# Design review of a minibinder against YbeY

The target was the endoribonuclease YbeY from Chloroflexus aurantiacus. Its site spanned a helical face (E48, R51, L52, R54, D55, F56), neighboring strands (including E6, Q8, R42, F68, D89 and A91) and loop residues (including D70, D71, D74 to V78, A80 and Y86).

Target sequence: MIYTIEVQLDEGITADSELVERAAAAVLAAEQMPEGCEVGIRITTDDELHRLNRDFRGVDAPTDVLSFADDGHDSRFVVAPDQPRYLGDIAISYQRVLAQAAEYGHSPARELAYLTVHGVLHLLGYDHEQGPAEAARMRTREEEIMTILGLPRE

The starting binder had 92 residues and met the site with three helices.

Starting sequence: PTRGERLAARLRRAAEAIIEMTVSHHLAHLTPAEQEEFRRRHRAYFELSIRNMLRRGLLKEEAMADIIEGMIKIAAKWFFAFLRKVARQRRQ

This is the structural model for those sequences.
């Protein structure tokens, strides 16, 4: 495999982990990332994402996806064993996948893939908070990749 | 104790709080042995980091809030790396 996508499902979750792998790899390929890039993806619960947001981001609010980019080293701290091109970790709430799929009229598979694509693009530096042009660029890229996955918006 | 040593002691207390928060809030589903491995590893990571900062003269009162913020950020990275390690071990 060109890329290493580590997908973990919390106990009791039966999500399509192969789809998550394909979605993440599609983002990396579309962005022409070098061979050996690695991403960790955890499919978990609303409660766990809320706790992660609170405990590690200082935001006591629910969320559907969190990205923890490896955005450089802080030389004050020991770094876990290096891997070339380790990009970071994403956590996704499967409860939100199911709820949002129902709300938007999408399949759960499409919503899971969308949140995966969204999270990996964030790891690569896409950031819609930098203004409308950046938000539009990110949305355009998301849809291009979803089309590649065979999951276009209707 | 010197000013640096008092500041290092504050960081060690913060490290313990972060480790225990992580174990109790995010690792309850792991075995006691896995939880203890997490504690042992991350105490060692923080201790080495704190001693390096002390040696480099980086421990100053005005830097403490920023260092603690950095400790929380690095703890998230270490937490995810640990989960991946456990998942790999369980697949073998």
């Amino acid at each position: 495999m060109i890329y290493t996508i580590e997908v973990q499902l919390d106990e009791g979750i039966t999500a399509d982990s192969e789809l998550v792998e394909r979605a993440a790899a599609a983002v990396l390929a579309a962005e022409q990332m070098p061979e050996g890039c690695e991403v960790g993806i955890r499919i978990t619960t609303d409660d766990e994402l809320h706790r992660l947001n609170r405990d590690f981001r200082g935001v006591d609010a629910p969320t559907d996806v969190l990205s923890f980019a490896d955005d450089g080293h802080d030389s004050r701290f020991v770094v876990a064993p290096d891997q070339p091109r380790y990009l970071g970790d994403i956590a996704i709430s499967y409860q939100r996948v199911l709820a949002q799929a129902a709300e938007y009229g999408h399949s759960p598979a499409r919503e899971l893939a969308y949140l995966t694509v969204h999270g990996v693009l964030h790891l690569l530096g896409y950031d819609h908070e930098q203004g409308p042009a950046e938000a539009a660029r990110m949305r355009t890229r998301e849809e291009e990749i979803m089309t590649i996955l065979g999951l276009p918006r209707e | 104790p010197t000013r640096g040593e008092r500041l290092a002691a504050r960081l060690r207390r913060a490290a313990e709080a972060i480790i225990e928060m992580t174990v109790s809030h995010h690792l309850a589903h792991l075995t006691p042995a896995e939880q203890e491995e997490f504690r042992r590893r991350h105490r060692a990571y923080f201790e080495l980091s704190i001693r390096n900062m002390l040696r480099r003269g980086l421990l100053k009162e005005e830097a403490m809030a920023d260092i603690i913020e950095g400790m929380i950020k690095i703890a998230a990275k270490w937490f995810f790396a640990f989960l991946r390690k456990v998942a790999r071990q369980r697949r073998q």

All structures and outcomes here were computed, with a model's score for the interface standing in for measured binding. Each step made replacements in the template, meaning the best binder so far, and was compared with it.

Step 1. M71K replaced a helix 3 methionine that lay against the target's F77. Computed binding went down sharply, and the template was kept. The model could not place the variant reliably. A charged lysine was probably a poor partner for the nonpolar ring.

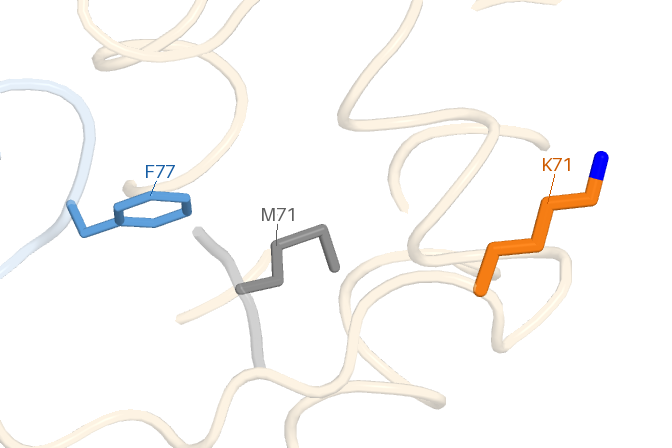
M71K overlaid on the template's pose near target F77, with the old side chain gray, the new one orange and target residues blue, as in all close-ups. Throughout, dashed lines are the polar contacts of just the one model drawn; the text counts only contacts that most of the models share.

Step 2. H26Y changed a helix 1 histidine that hydrogen bonded to the target's E48 and D55 and packed against its E48, R51, L52 and F56. The variant was inferior by the score and was set aside. Its binding mode was uncertain. Tyrosine is longer and has a single polar group, so it may have been unable to serve both acids.

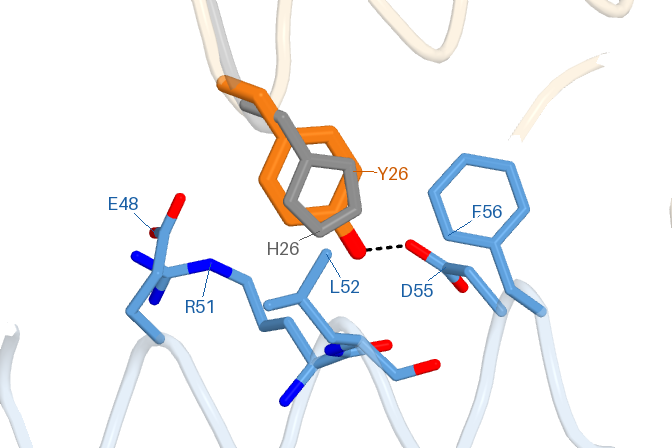
H26Y with target E48, R51, L52, D55 and F56.

Step 3. R56M/I72M/R84K touched helices 2 and 3. The binder's R56 had hydrogen bonded to the backbone of target S75, and I72 had rested on target F56. Its R84 had contacted target E6, Y86 and D89. Computed binding hardly moved, so the template stayed. M56 made no lasting contact, M72 still met target F56, and K84 kept the salt bridge to D89 while trading Y86 for Q8. Preserving nonpolar character at 72 and positive charge at 84 may have been enough, and the S75 bond appeared dispensable.

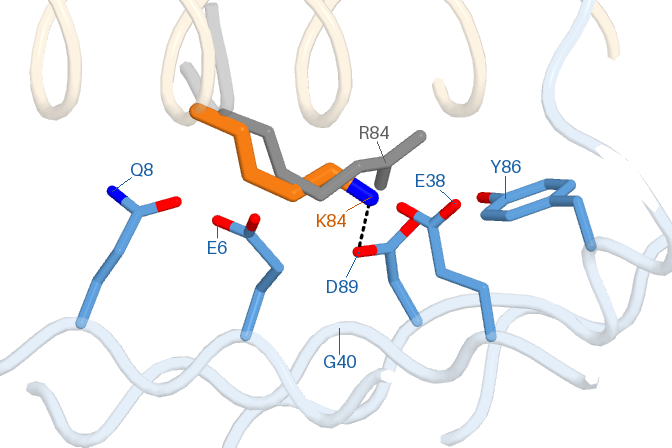
R84K with target residues including E6, Q8, Y86 and D89.

Step 4. H26Q returned to the histidine between the target's E48 and D55. It was predicted to diminish binding greatly and was dropped. No dependable pose emerged. Glutamine can donate hydrogen bonds, so polarity alone seemed insufficient, and the shape of the histidine ring probably mattered too.

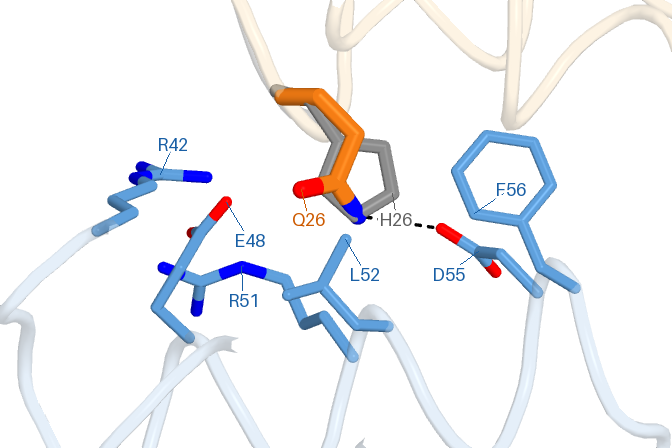
H26Q with target residues including E48, L52, D55 and F56.

Step 5. M71L/F80R/R88H altered three helix 3 residues. M71 had touched target F77, F80 had packed against target F68 and D89, and R88 had formed a salt bridge with target E6. The combination was far inferior by the score and was rejected. The model found no convincing arrangement for it. Putting a charge in place of the ring beside F68 was a plausible cause, though no replacement was isolated.

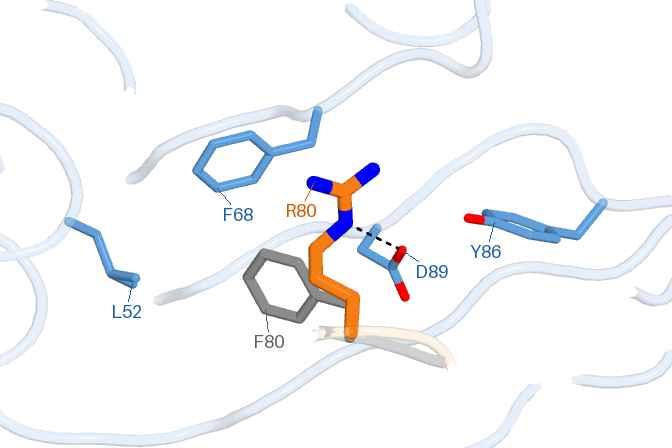
F80R with target L52, F68, Y86 and D89.

Step 6. G70R added a side chain on helix 3, where glycine had only grazed the target's D74, R76 and F77. Computed binding went up substantially, and this became the template. R70 formed salt bridges with target D71 and D74 and lay against F77. Pairing with the acidic loop while covering its ring apparently outweighed the nearby positive charge of target R76. Elsewhere, the binder's T22, Y45 and N52 gained contacts with target F56, A80 and R76 respectively, while its R84 let go of Y86 and its H26 no longer packed against E48.

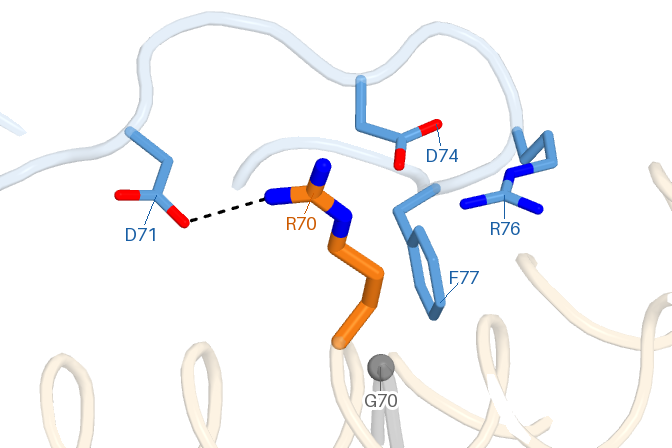
G70R with target D71, D74, R76 and F77.

Step 7. I74M/F80W/R88G again involved helix 3, where I74 met target F77, F80 met target F68 and D89, and R88 paired with target E6. The set was predicted to diminish binding markedly and was not kept. M74 still touched F77, and W80 reached further, adding target R42, L52 and A91. G88 lost the salt bridge, and the recent contacts of the binder's T22, Y45 and N52 disappeared. The larger ring may have shifted the binder, or glycine may have loosened the helix. Either way, broader contact at one position did not ensure a better design.

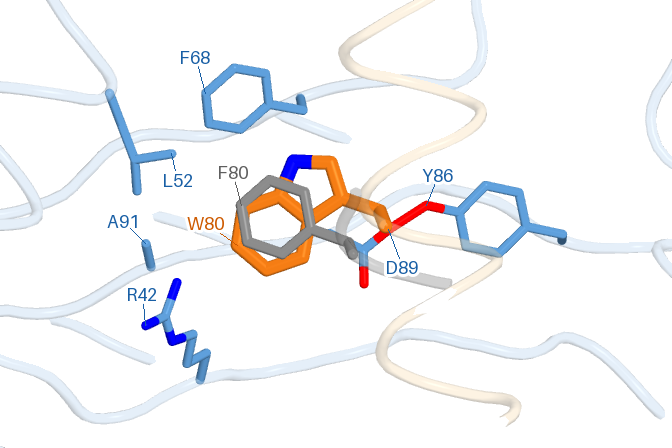
F80W with target residues including R42, L52, F68, D89 and A91.

Step 8. F80D changed only the ring that packed against the target's F68 and D89. Computed binding fell steeply, leaving the template in place. The variant had no trustworthy pose. Aspartate likely both removed nonpolar packing and brought a negative charge too near D89.

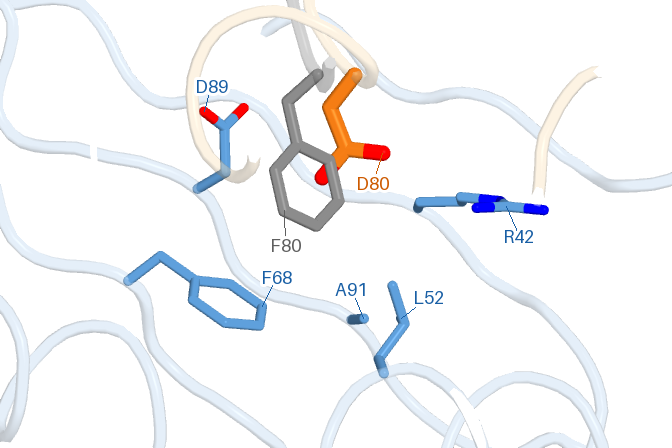
F80D with target residues including F68, D89 and A91.

Step 9. R70K/M71F/R84E replaced three helix 3 residues. R70 had bridged to target D71 and D74, M71 had touched target F77, and R84 now paired with target E6 and D89. By the score the variant was much inferior, and it was discarded. K70 kept the bridge to D74 but not D71, and F71 stayed on F77. E84 lost both salt bridges and sat near the like charge of D89, while the binder's R88 also lost E6. Charge reversal seemed the likeliest cause, since lysine at 84 had been tolerated in step 3, but the other replacements could have contributed.

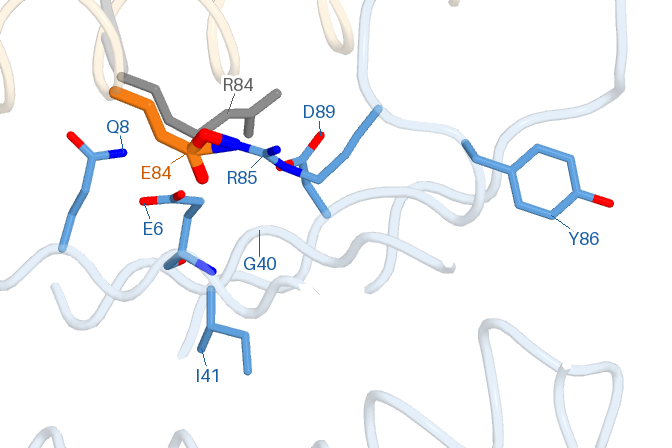
R84E with target residues including E6, Q8 and D89.

Step 10. P1M/T2S/N52D changed two N-terminal residues with no steady hold on the target, along with a helix 2 asparagine that hydrogen bonded to the backbone of target R76. The trio was predicted to boost binding, and all three replacements entered the template. None of the new residues made a persistent target contact. The binder's Y45, however, now packed against target F77 and V78 and hydrogen bonded to the V78 backbone. Helix 2 may have settled better on the loop, but similar Y45 contacts had appeared in step 9, so the contacts did not fully explain the gain.

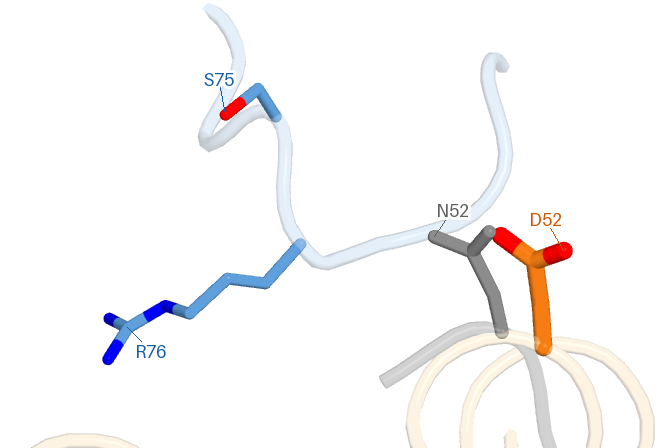
N52D with target S75 and R76.

Step 11. F82H replaced a helix 3 phenylalanine that had no regular contact with the target. Computed binding dropped a long way, and the template was retained. The pose became uncertain, which no lost target contact could explain. F82 may have supported the binder's own fold.

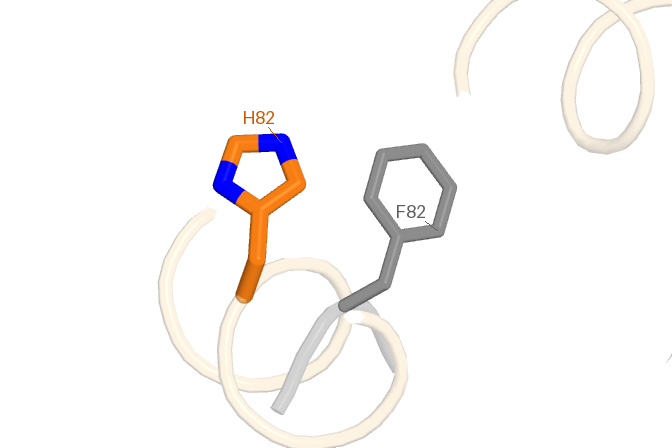
F82H overlaid on the template's pose, with no target residue close enough to draw.

Step 12. W78F shrank a helix 3 ring that rested on the target's A80. The two designs were about level by the score, so tryptophan remained. F78 no longer held the target, suggesting that this contact contributed little.

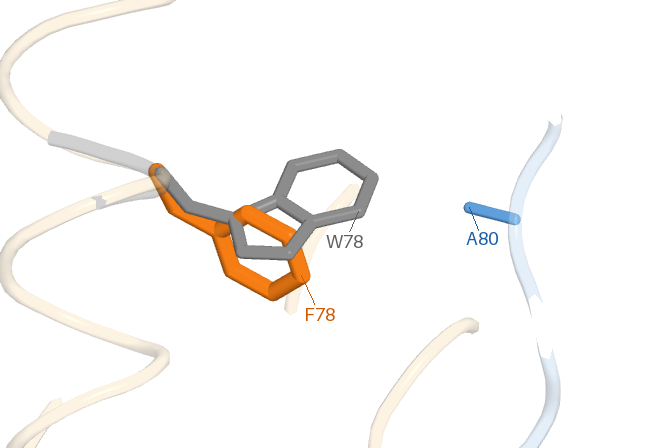
W78F with target A80.

Step 13. M53Q/A75L/A87V changed M53 on helix 2, which packed against target R76 and F77, and two helix 3 alanines that brushed target F56 and Q8 respectively. It was predicted to diminish binding severely and was not adopted. Q53 stayed on R76 and hydrogen bonded to its backbone but left F77. L75 found no stable partner, and V87 touched target Q8. The binder's Y45 also lost its hold on F77 and V78. Poorer nonpolar cover of the loop was a reasonable explanation, although crowding by the enlarged residues remained possible.

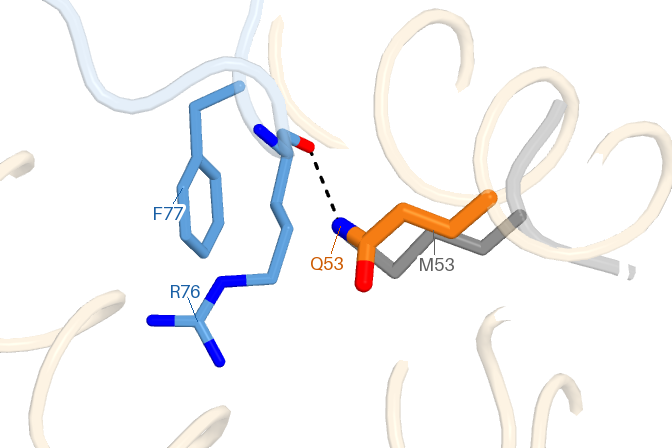
M53Q with target R76 and F77.

Step 14. A28S added a hydroxyl to a binder loop residue with no sustained target contact. Computed binding was essentially unchanged, and the template stood. Serine did not engage the target either, consistent with a position outside the interface.

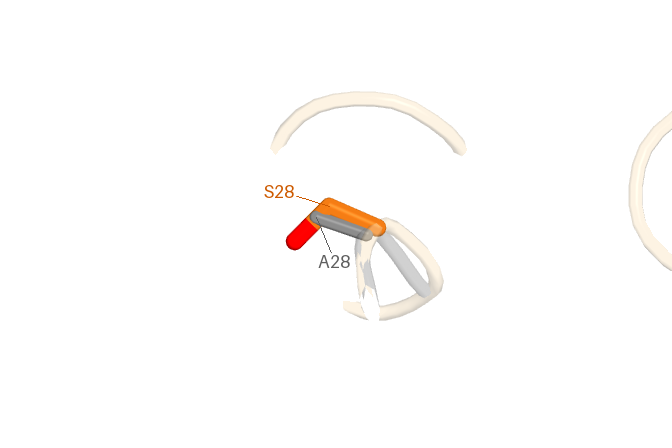
A28S, with no target residue close enough to draw.

Step 15. H26F/F80Y/L83K altered the histidine bonded to target E48 and D55, the ring on target F68, D89 and A91, and a helix 3 leucine against target R42. The result was far inferior by the score and was abandoned. The model could not settle on a complex. Phenylalanine could not supply the histidine's hydrogen bonds, and K83 may have been repelled by R42, but the effects could not be separated.

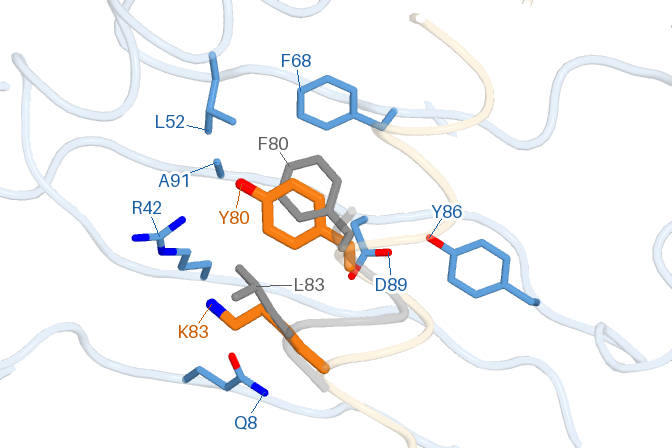
F80Y and L83K with target residues including R42, F68, D89 and A91.

Step 16. H26L replaced the histidine alone, which still bonded to the target's E48 and D55 and packed against its R51, L52 and F56. Computed binding went down heavily, and histidine was kept. L26 preserved that packing but lost both hydrogen bonds. The binder's H25 also lost its bond to target R54, and its T22 left F56. Together with the other replacements at 26, this suggested that the position needed both a compact ring and polar partners for the acids.

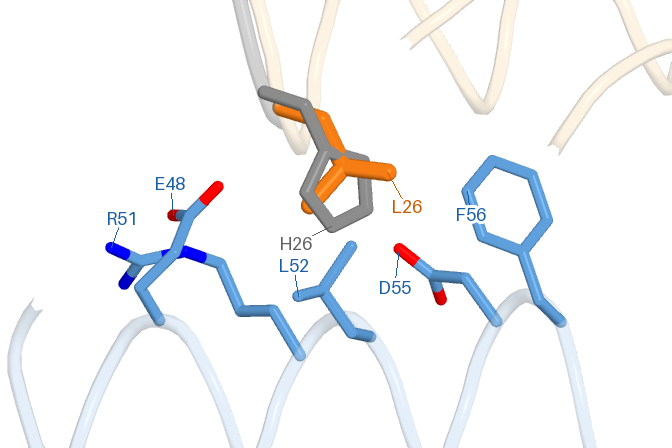
H26L with target E48, R51, L52, D55 and F56.

The best design was the template from step 10, carrying P1M/T2S/N52D/G70R. It was far superior to the start by the score, and its interface was predicted with confidence.

Final sequence: MSRGERLAARLRRAAEAIIEMTVSHHLAHLTPAEQEEFRRRHRAYFELSIRDMLRRGLLKEEAMADIIERMIKIAAKWFFAFLRKVARQRRQ

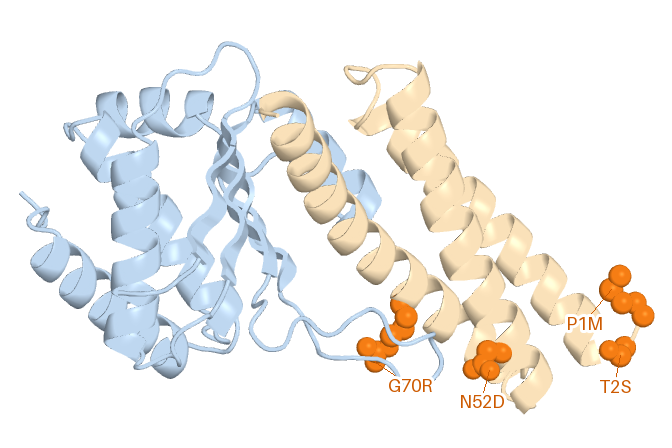
The final complex, with the target pale blue, the binder pale orange and side chains that differ from the start as orange spheres.

The predictions favored a binder that held three parts of this target. On the helical face, they favored histidine at binder position 26, bonded to target E48 and D55. Tyrosine, glutamine and leucine each fell short there. At the loop, they favored arginine at 70 beside target D74, with nonpolar cover for target F77 from M71 and probably Y45, M53 and I74. Over the strands, they favored phenylalanine at 80 against target F68 and, less directly, positive residues at 84 and 88 facing target E6 and D89.

The predictions disfavored lysine at binder position 71, aspartate at 80 and, with less certainty, glutamate at 84. They also supported keeping F82, although it lay off the interface. Conservative replacements at binder positions 28, 72 and 78 appeared to be tolerated.